# A minibinder against a Streptomyces halobacterial output domain

## The starting design

The target was a halobacterial output domain-containing protein from an unclassified Streptomyces, and the binder was a 76-residue miniprotein. All structures and binding outcomes described here were computed, not measured.

Target sequence: MSAVETCAASHHARRITKALDGTSDPTPSHVEDALRGLGYLDERIHGVRRSGEKVTFVLDLRVMGGQLCLSGSTTGTRTAIEPYGASVEVDCADVRRRG

Starting binder sequence: MFKEKFEKALKSEDPKIPRKLFIEIKKFLKENGLLPKSFKLDVKKFEKMPVKKQKDTLLILQGYVMGYIEFKEKQQ

The predicted pose of the binder on its target:
């Protein structure tokens, strides 16, 4: 990833973490609602599901040739965001499943 | 300065406001050497988008602009 994509990832991750932290026992619906409340369109929000104590999701932040994707997980008290790059042929959700 | 412009554009009903901000973002990123080759910030393509998609695009680009500004502020 480029330096500017790293900066963008940090900005989005801070927004998301602030919106998700402080909620005990989040549900997939809660996470989806929080992401929509931040302004992300439904088509950017993927794979929101419970996995053990965490709710995991993928956020597609590609725009006009950008390749930025975010993999996220939250317990409600801790949120972890991992940025990664999609390819032209494989979108954010597909890259995560194959990798 | 950019923060206020993003807030205004995302709330605006005037289609000229989002377009003007997009052009400013493109100029800012270009002037600071932040446009990777894969980035094609096409003003005509942006102008043809529905307002919902324009605001979505600006929201994503906000991370690039504000993330860079915040990074530069921490170096001081």
């Amino acid at each position: 990833m480029s330096a500017v994509e790293t900066c963008a990832a940090s900005h989005h991750a801070r927004r998301i973490t602030k919106a998700l932290d402080g909620t005990s026992d989040p549900t997939p619906s809660h996470v989806e609602d929080a992401l929509r409340g931040l302004g992300y369109l439904d088509e950017r929000i993927h794979g929101v599901r419970r996995s053990g104590e965490k709710v995991t999701f993928v956020l597609d932040l590609r725009v006009m040739g950008g390749q930025l994707c975010l993999s996220g997980s939250t317990t409600g008290t801790r949120t972890a965001i991992e940025p990664y790059g999609a390819s032209v042929e494989v979108d954010c959700a597909d890259v995560r499943r194959r990798g | 300065m950019f923060k206020e412009k993003f807030e205004k554009a995302l709330k605006s009903e005037d289609p000229k406001i989002p377009r003007k901000l997009f052009i400013e973002i493109k100029k800012f990123l270009k002037e600071n050497g932040l446009l990777p080759k894969s980035f094609k910030l096409d003003v005509k393509k942006f102008e043809k988008m529905p307002v919902k998609k324009q605001k979505d695009t600006l929201l994503i680009l906000q991370g690039y602009v504000m993330g860079y500004i915040e990074f530069k502020e921490k170096q001081q």

The binder's fourth helix lay across the target, running from Leu41, Glu43 and Arg44 to a target helix bearing Val4, Cys7, His11, His12 and Arg14. Midway along it, binder Ile60 nestled among target Tyr40, Arg44, Leu61 and Val63. A binder loop followed the target's Met64–Gly66 loop, while binder Phe22, Leu41 and Lys45 gathered around target Met64.

Each candidate was made from the best design so far, called the template, and compared with it. All substitutions were in the binder.

## The binder loop and the fourth helix

Ser38Thr left predicted affinity about the same and was not kept. Threonine made the same hydrogen bond as serine to the backbone of target Gly65. Both side chains carry a hydroxyl, and the extra methyl group brought no evident advantage.

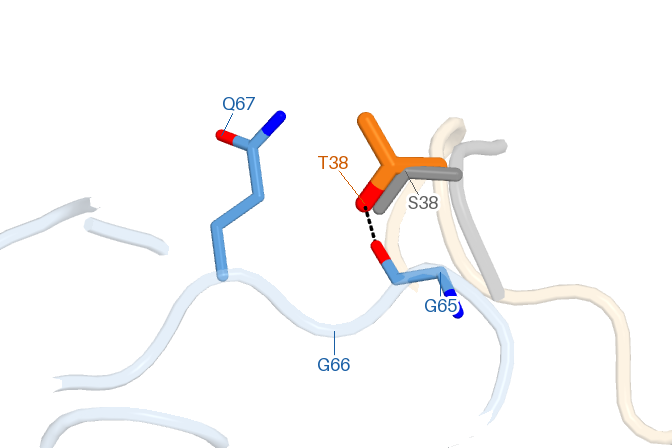
Ser38Thr beside target Gly65, Gly66 and Gln67, with the old side chain in gray, the new one in orange and target residues in blue. Dashes in these pictures mark polar contacts in a single prediction; a bond that most other predictions lack is treated as absent in the text.

With Leu59Tyr/Leu61Tyr, computed binding also held level, and the template stayed. Leu59 had rested against target Gly39 and Tyr40; Tyr59 reached further, to Arg15 and Leu38, and hydrogen-bonded to both. Tyr61 kept the leucine's contact with target Val63 and added a hydrogen bond to its backbone. Binder Ile60, however, lost touch with target Tyr40. New hydrogen bonds may yield little when they merely replace bonds to water.

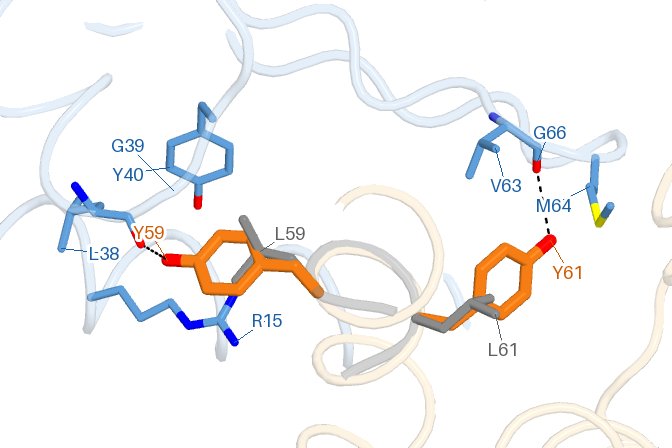
Leu59Tyr/Leu61Tyr with target Arg15, Leu38, Gly39, Tyr40 and Val63.

Phe39Tyr/Glu70Asp was predicted to impair binding. Tyr39 lay against target Gly65 and Gly66 as phenylalanine had, and gained a hydrogen bond to Glu5. Asp70 preserved the salt bridge to target Arg14 despite its shorter reach. These contacts did not explain the decline, and neither substitution could be singled out.

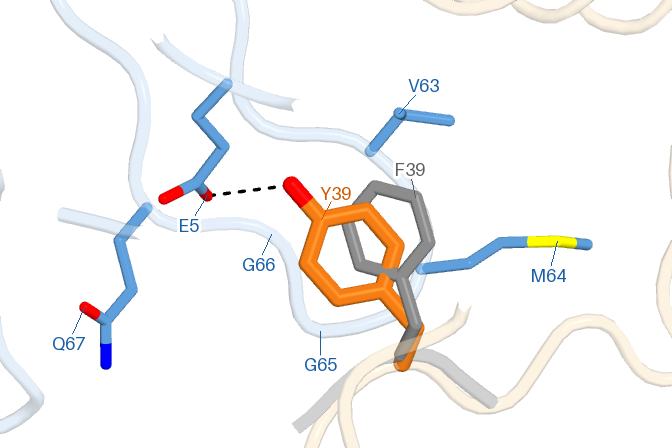
Phe39Tyr near target Glu5, Gly65 and Gly66.

Lys52Arg made no appreciable difference to predicted affinity and was set aside. Arginine leaned on target Leu41, as lysine had, and added a salt bridge to Glu43. Binder Lys53 already paired with that glutamate, so a further positive charge may have had little to offer.

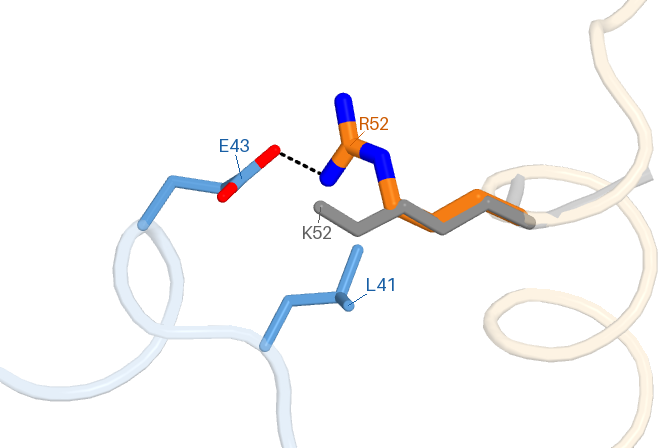
Lys52Arg with target Leu41 and Glu43.

Predicted affinity fell with Asp56Glu/Ile60Val. Glu56 retained the aspartate's contact with target Leu41 and its salt bridge to Arg44, and also touched Tyr40. Val60, a carbon smaller than isoleucine, no longer reached target Tyr40, and binder Thr57 came away from target Val63. Looser packing at the centre was a plausible cause, though the pair did not isolate it.

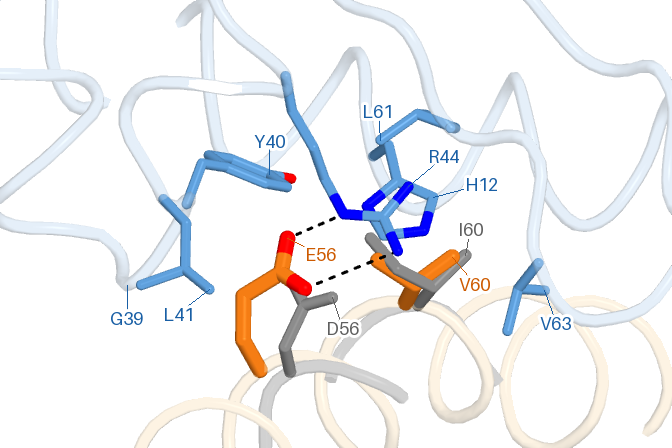
Asp56Glu/Ile60Val among target Tyr40, Leu41, Arg44, Leu61 and Val63.

Phe39Met/Lys52Arg was predicted to improve binding and became the template. Where phenylalanine had pressed on target Gly65 and Gly66, methionine only brushed the stretch from Val63 to Gly66. Arg52 stayed against target Leu41, this time without a salt bridge. Elsewhere, binder Pro36 gained contact with target Ser2 and Glu5, and binder Tyr64 hydrogen-bonded to Glu5. Since Lys52Arg alone had been neutral, Met39 was the likelier contributor, perhaps because a flexible side chain let its neighbours settle against the start of the target chain.

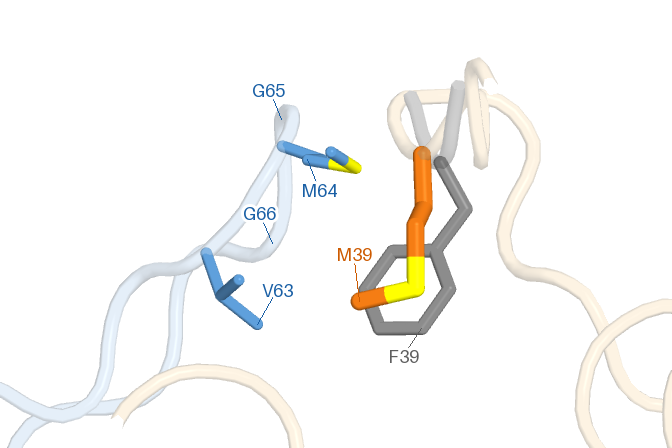
Phe39Met beside target Val63, Met64, Gly65 and Gly66.

Computed binding went down with Ser38Asp/Ile60Val. Aspartate exchanged the serine's hydrogen bond to the target Gly65 backbone for one to Gln67, and Val60 again fell short of target Tyr40. Either change could have been costly, and a new hydrogen bond from binder Asp56 to the target Leu41 backbone did not make up the difference.

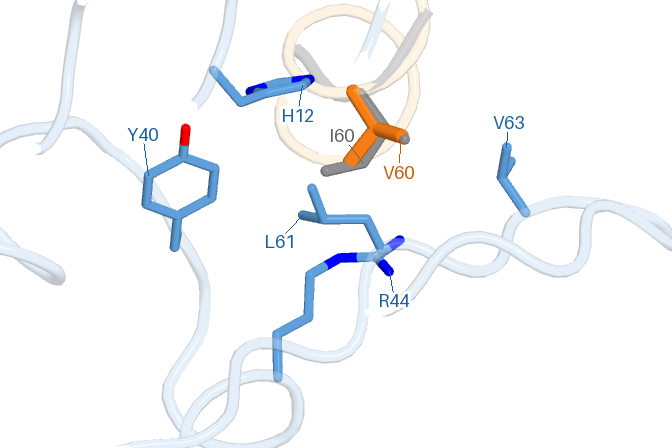
Ile60Val with target His12, Tyr40, Arg44, Leu61 and Val63.

## Around target Met64

Lys40Leu/Phe46Ile decreased predicted affinity. The hydrogen bond from position 40 to target Met64 survived, as it joined backbone to backbone, and Ile46 met Met64 more closely than phenylalanine had. But binder Phe22 lost its contact with Met64, Pro36 left target Ser2, and Ile60 lost its backbone hydrogen bond to target His12. The pair may have shifted how the binder's own helices fitted together.

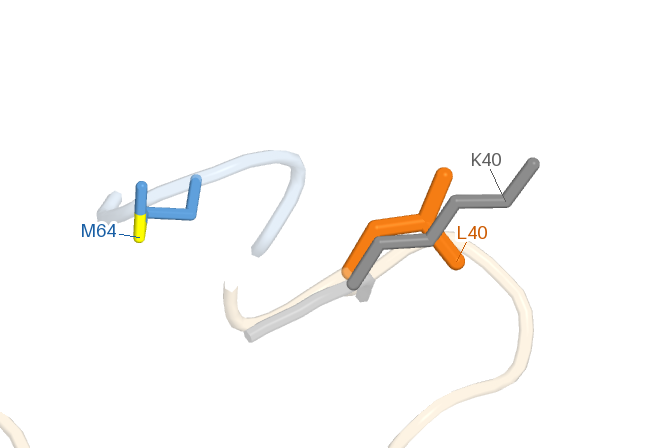
Lys40Leu next to target Met64.

Leu41Ser/Asp42Asn was likewise predicted to impair binding. Binder Leu41 had given target Met64 a hydrophobic partner, whereas the small, polar serine made no lasting contact. Asn42 drew closer to Met64 than aspartate had, as did binder Ser38 and Met39, but Pro36 separated from target Ser2, Val4 and Glu5. The loop seemed to have rearranged, possibly for want of the leucine.

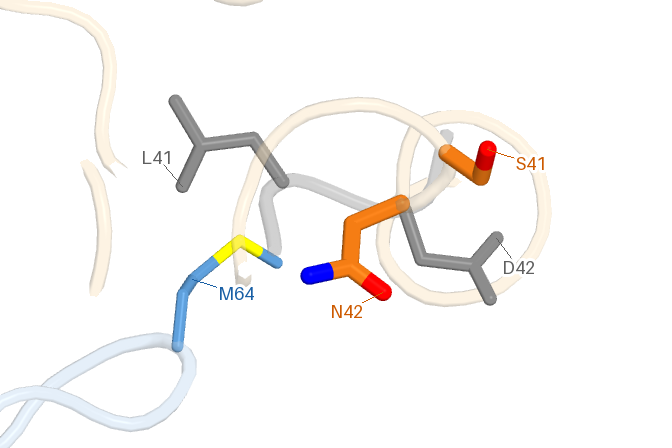
Leu41Ser/Asp42Asn around target Met64.

## The fourth helix against the target's helices and loops

For Leu59Val/Met66Lys, predicted affinity fell. Valine kept the leucine's contact with target Tyr40 but lost Gly39. Lys66 lay against target His11 as methionine had, while bringing a positive charge to a helix that already carried Arg14 and Arg15. That charge, or valine's shorter reach and poorer fit to a helix, might have been responsible.

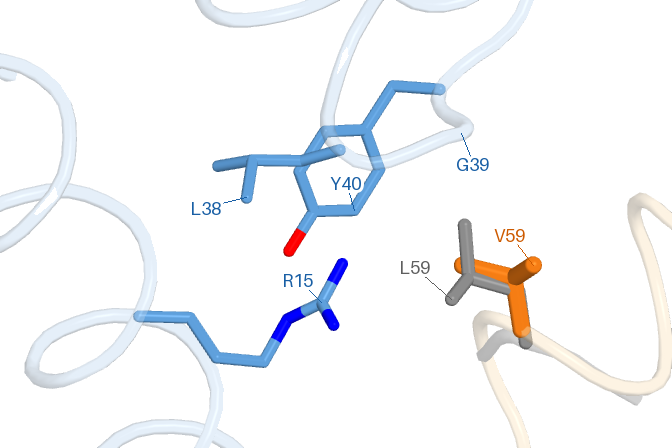
Leu59Val near target Leu38, Gly39 and Tyr40.

Leu61Val/Tyr68Met lowered computed binding. Val61 only grazed target Val63, which leucine had contacted well. Met68 touched target Val4 and Cys7, where tyrosine had hardly reached Cys7, yet binder Leu34 lost Val4, Pro36 lost Ser2, and Tyr64 lost its hydrogen bond to Glu5. The local gain apparently did not offset the surrounding losses.

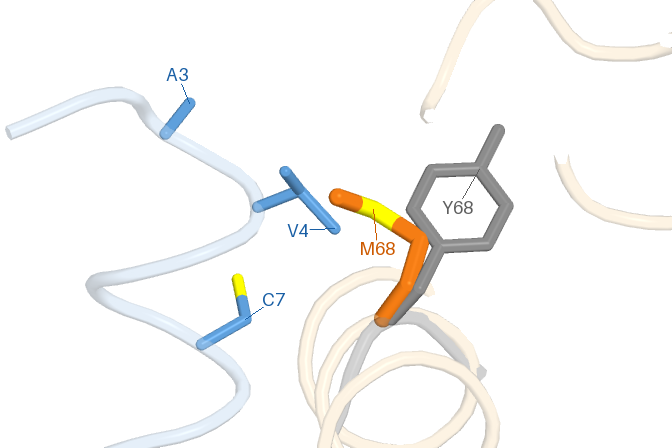
Tyr68Met with target Ala3, Val4 and Cys7.

Predicted affinity decreased sharply with Met39Ser/Gly63Pro. Serine kept only a faint contact with target Met64. Gly63 had skimmed the target helix, whereas proline pressed against Ala8, His11 and His12. Binder Ile60 lost its backbone hydrogen bond to His12, and Pro36 withdrew from target Ser2 and Glu5. Proline tends to distort a helix and may also have wedged the chains apart, although the loss of Met39 could have contributed.

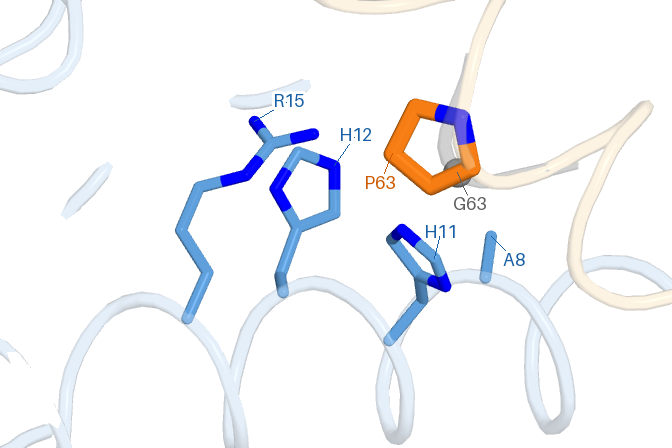
Gly63Pro facing target Ala8, His11 and His12.

Gly63Ala/Glu70Asp was predicted to impair binding too. Alanine touched target Ala8, His11 and His12, and binder Ile60 lost both its hydrogen bond to His12 and its contact with Tyr40. Asp70 held the salt bridge to target Arg14 but dropped the hydrogen bond to His11 that Glu70 made in this template. Alanine suits helices, so the recurring loss at His12 suggested too little room for any side chain at position 63. Asp70, however, had now appeared in two unfavourable pairs and could share the blame.

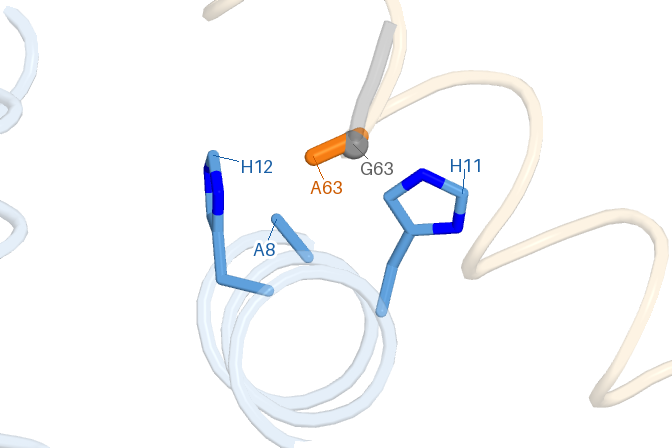
Gly63Ala facing target Ala8, His11 and His12.

## The rim and the central patch

Computed binding went up with Ser38Thr/Phe71Trp, which became the template. Thr38 preserved the hydrogen bond to the target Gly65 backbone, and Trp71 took over the phenylalanine's contact with target Cys7. Ser38Thr had been neutral in the starting design, which pointed tentatively to tryptophan. Its broader ring may have covered Cys7 better, though it gained no new partner.

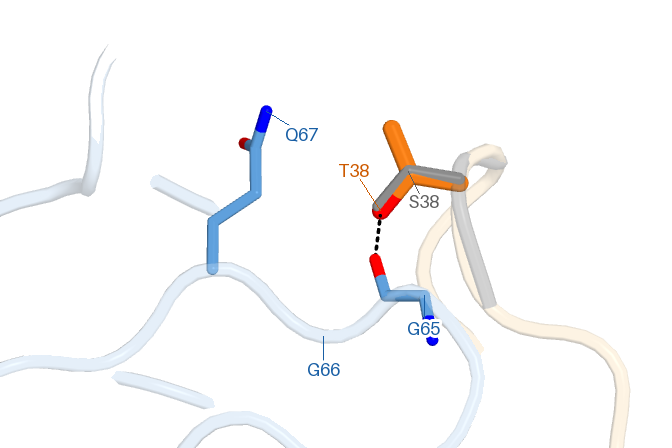
Ser38Thr alongside target Gly65, Gly66 and Gln67.

Asp56Glu/Leu61Gln caused a large fall in predicted affinity. Glu56 kept the salt bridge to target Arg44 and added a hydrogen bond to the Leu41 backbone, but its longer side chain brought negative charge close to Glu43. Polar Gln61 scarcely met target Val63, the leucine's former partner. Binder Ile60 also lost target Tyr40, and contacts with target Ser2 and Glu5 were thinned. Repulsion and reduced hydrophobic packing could both have played a part.

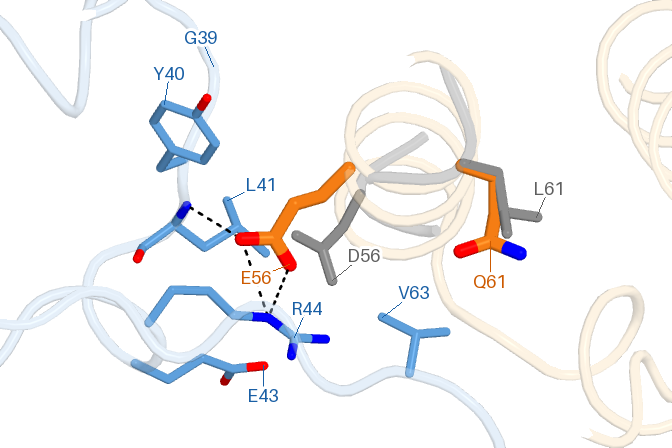
Asp56Glu/Leu61Gln with target Leu41, Glu43, Arg44 and Val63.

Ile60Val, now on its own, decreased predicted affinity. Valine retained the backbone hydrogen bond to target His12 and the contacts with Arg44, Leu61 and Val63, but once more missed Tyr40. Binder Asp56 gained a hydrogen bond to the target Leu41 backbone, while Lys53 lost its salt bridge to Glu43. The result suggested that this patch needed isoleucine's full length, and that valine had contributed to both earlier declines involving it.

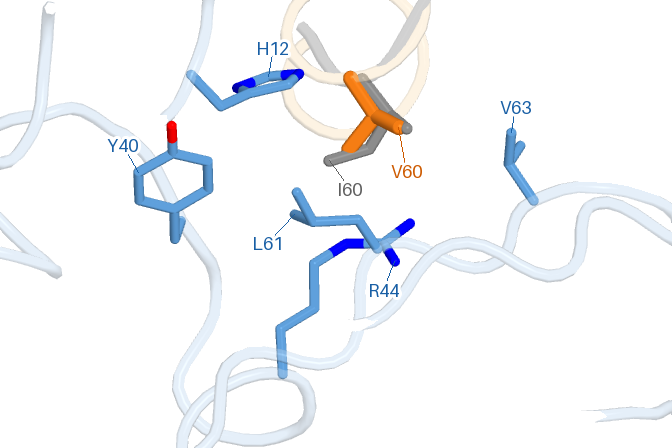
Ile60Val surrounded by target His12, Tyr40, Arg44, Leu61 and Val63.

## The second helix and the periphery

With Phe22Trp, computed binding went down. Tryptophan touched target Met64 as phenylalanine had, and binder Met39 gained contact with target Gly65 and Gly66. No lost contact accounted for the result, though the larger ring may have crowded the binder residues around Met64.

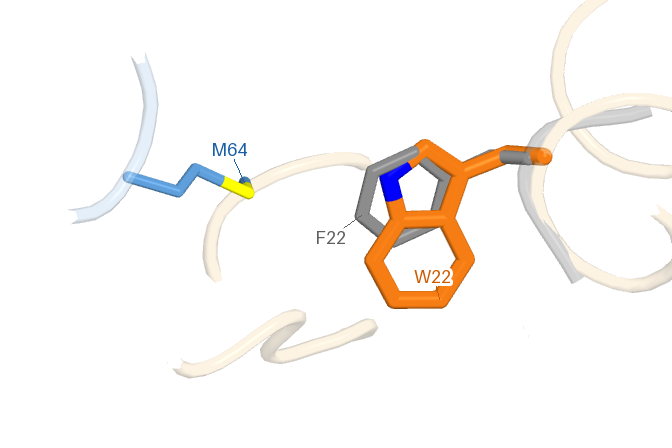
Phe22Trp against target Met64.

Met1Gly/Lys53Gln left predicted affinity essentially unchanged and was not carried forward. Position 1 had no lasting target contact in either form. Gln53 gave up the lysine's salt bridge to target Glu43, while binder Met39 gained contact with target Val63. As with Lys52Arg, charge pairing at Glu43 appeared to count for little.

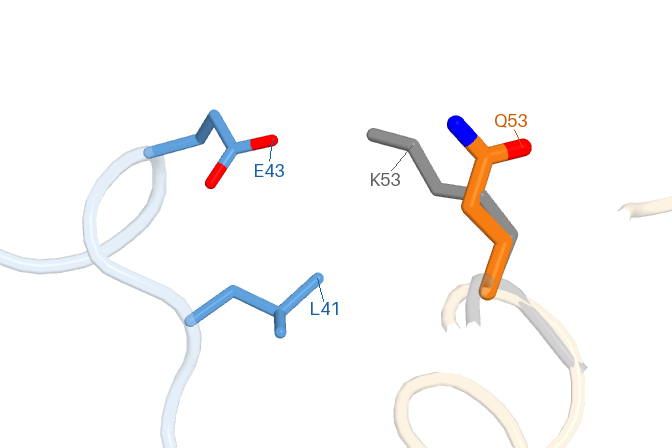
Lys53Gln near target Leu41 and Glu43.

Predicted affinity rose with Pro18His, and this candidate became the template. Neither proline nor histidine made lasting contact with the target, so the interface offered no direct explanation. Replacing a proline in the second helix might have altered the binder's own structure, including the placement of nearby Phe22.

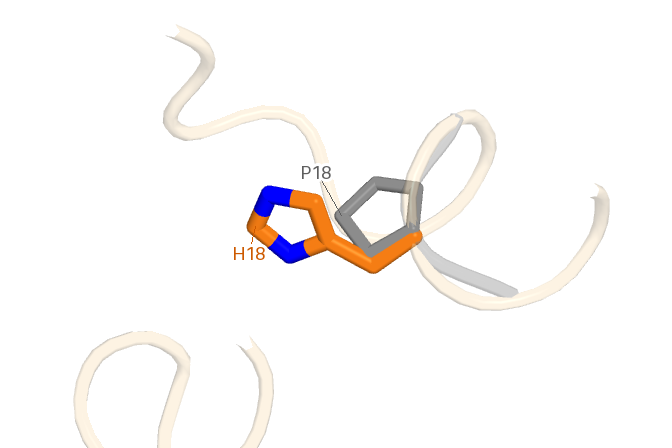
Pro18His, with no target residue close enough to be drawn.

## The complex as a whole

The best design overall carried Pro18His/Ser38Thr/Phe39Met/Lys52Arg/Phe71Trp. Its predicted affinity was far higher than that of the starting design, and its interface was modelled with confidence.

Final binder sequence: MFKEKFEKALKSEDPKIHRKLFIEIKKFLKENGLLPKTMKLDVKKFEKMPVRKQKDTLLILQGYVMGYIEWKEKQQ

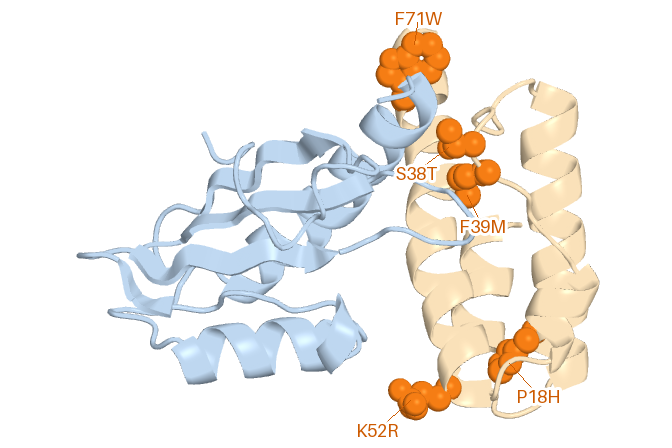
The final complex, with the target in pale blue, the binder in pale orange and the side chains that differ from the start as orange spheres.

## What the target wants from a binder

The predictions favoured a hydrophobic centre on the binder's fourth helix. Isoleucine at position 60, reaching target Tyr40, Arg44, Leu61 and Val63, had the clearest support. Paired substitutions suggested keeping side chains at least as large as leucine at 59 and 61, where tyrosines were tolerated, and glycine at 63, where the helices passed closely. Along the target's Val4–Arg14 helix, the best model used binder Pro36 and Tyr64 near Val4 and Glu5, Met66 on His11 and Trp71 over Cys7.

At the target's Met64 loop, the predictions favoured phenylalanine over tryptophan at binder position 22. They also pointed to a small hydroxyl side chain at 38, flexible methionine at 39 and hydrophobic leucine at 41, with the backbone of 40 bonded to Met64. Among the charges, they leaned towards Asp56 against target Arg44 and Glu70 against target Arg14, while salt bridges to target Glu43 seemed optional. Away from the interface, histidine was preferred to proline at binder position 18.

The changes to avoid, on these predictions, were shrinking the central hydrophobic residues, adding a side chain at 63 and extending an acid towards target Glu43, although only Ile60Val among these was tested alone. Extra contacts by themselves were a poor guide to computed binding.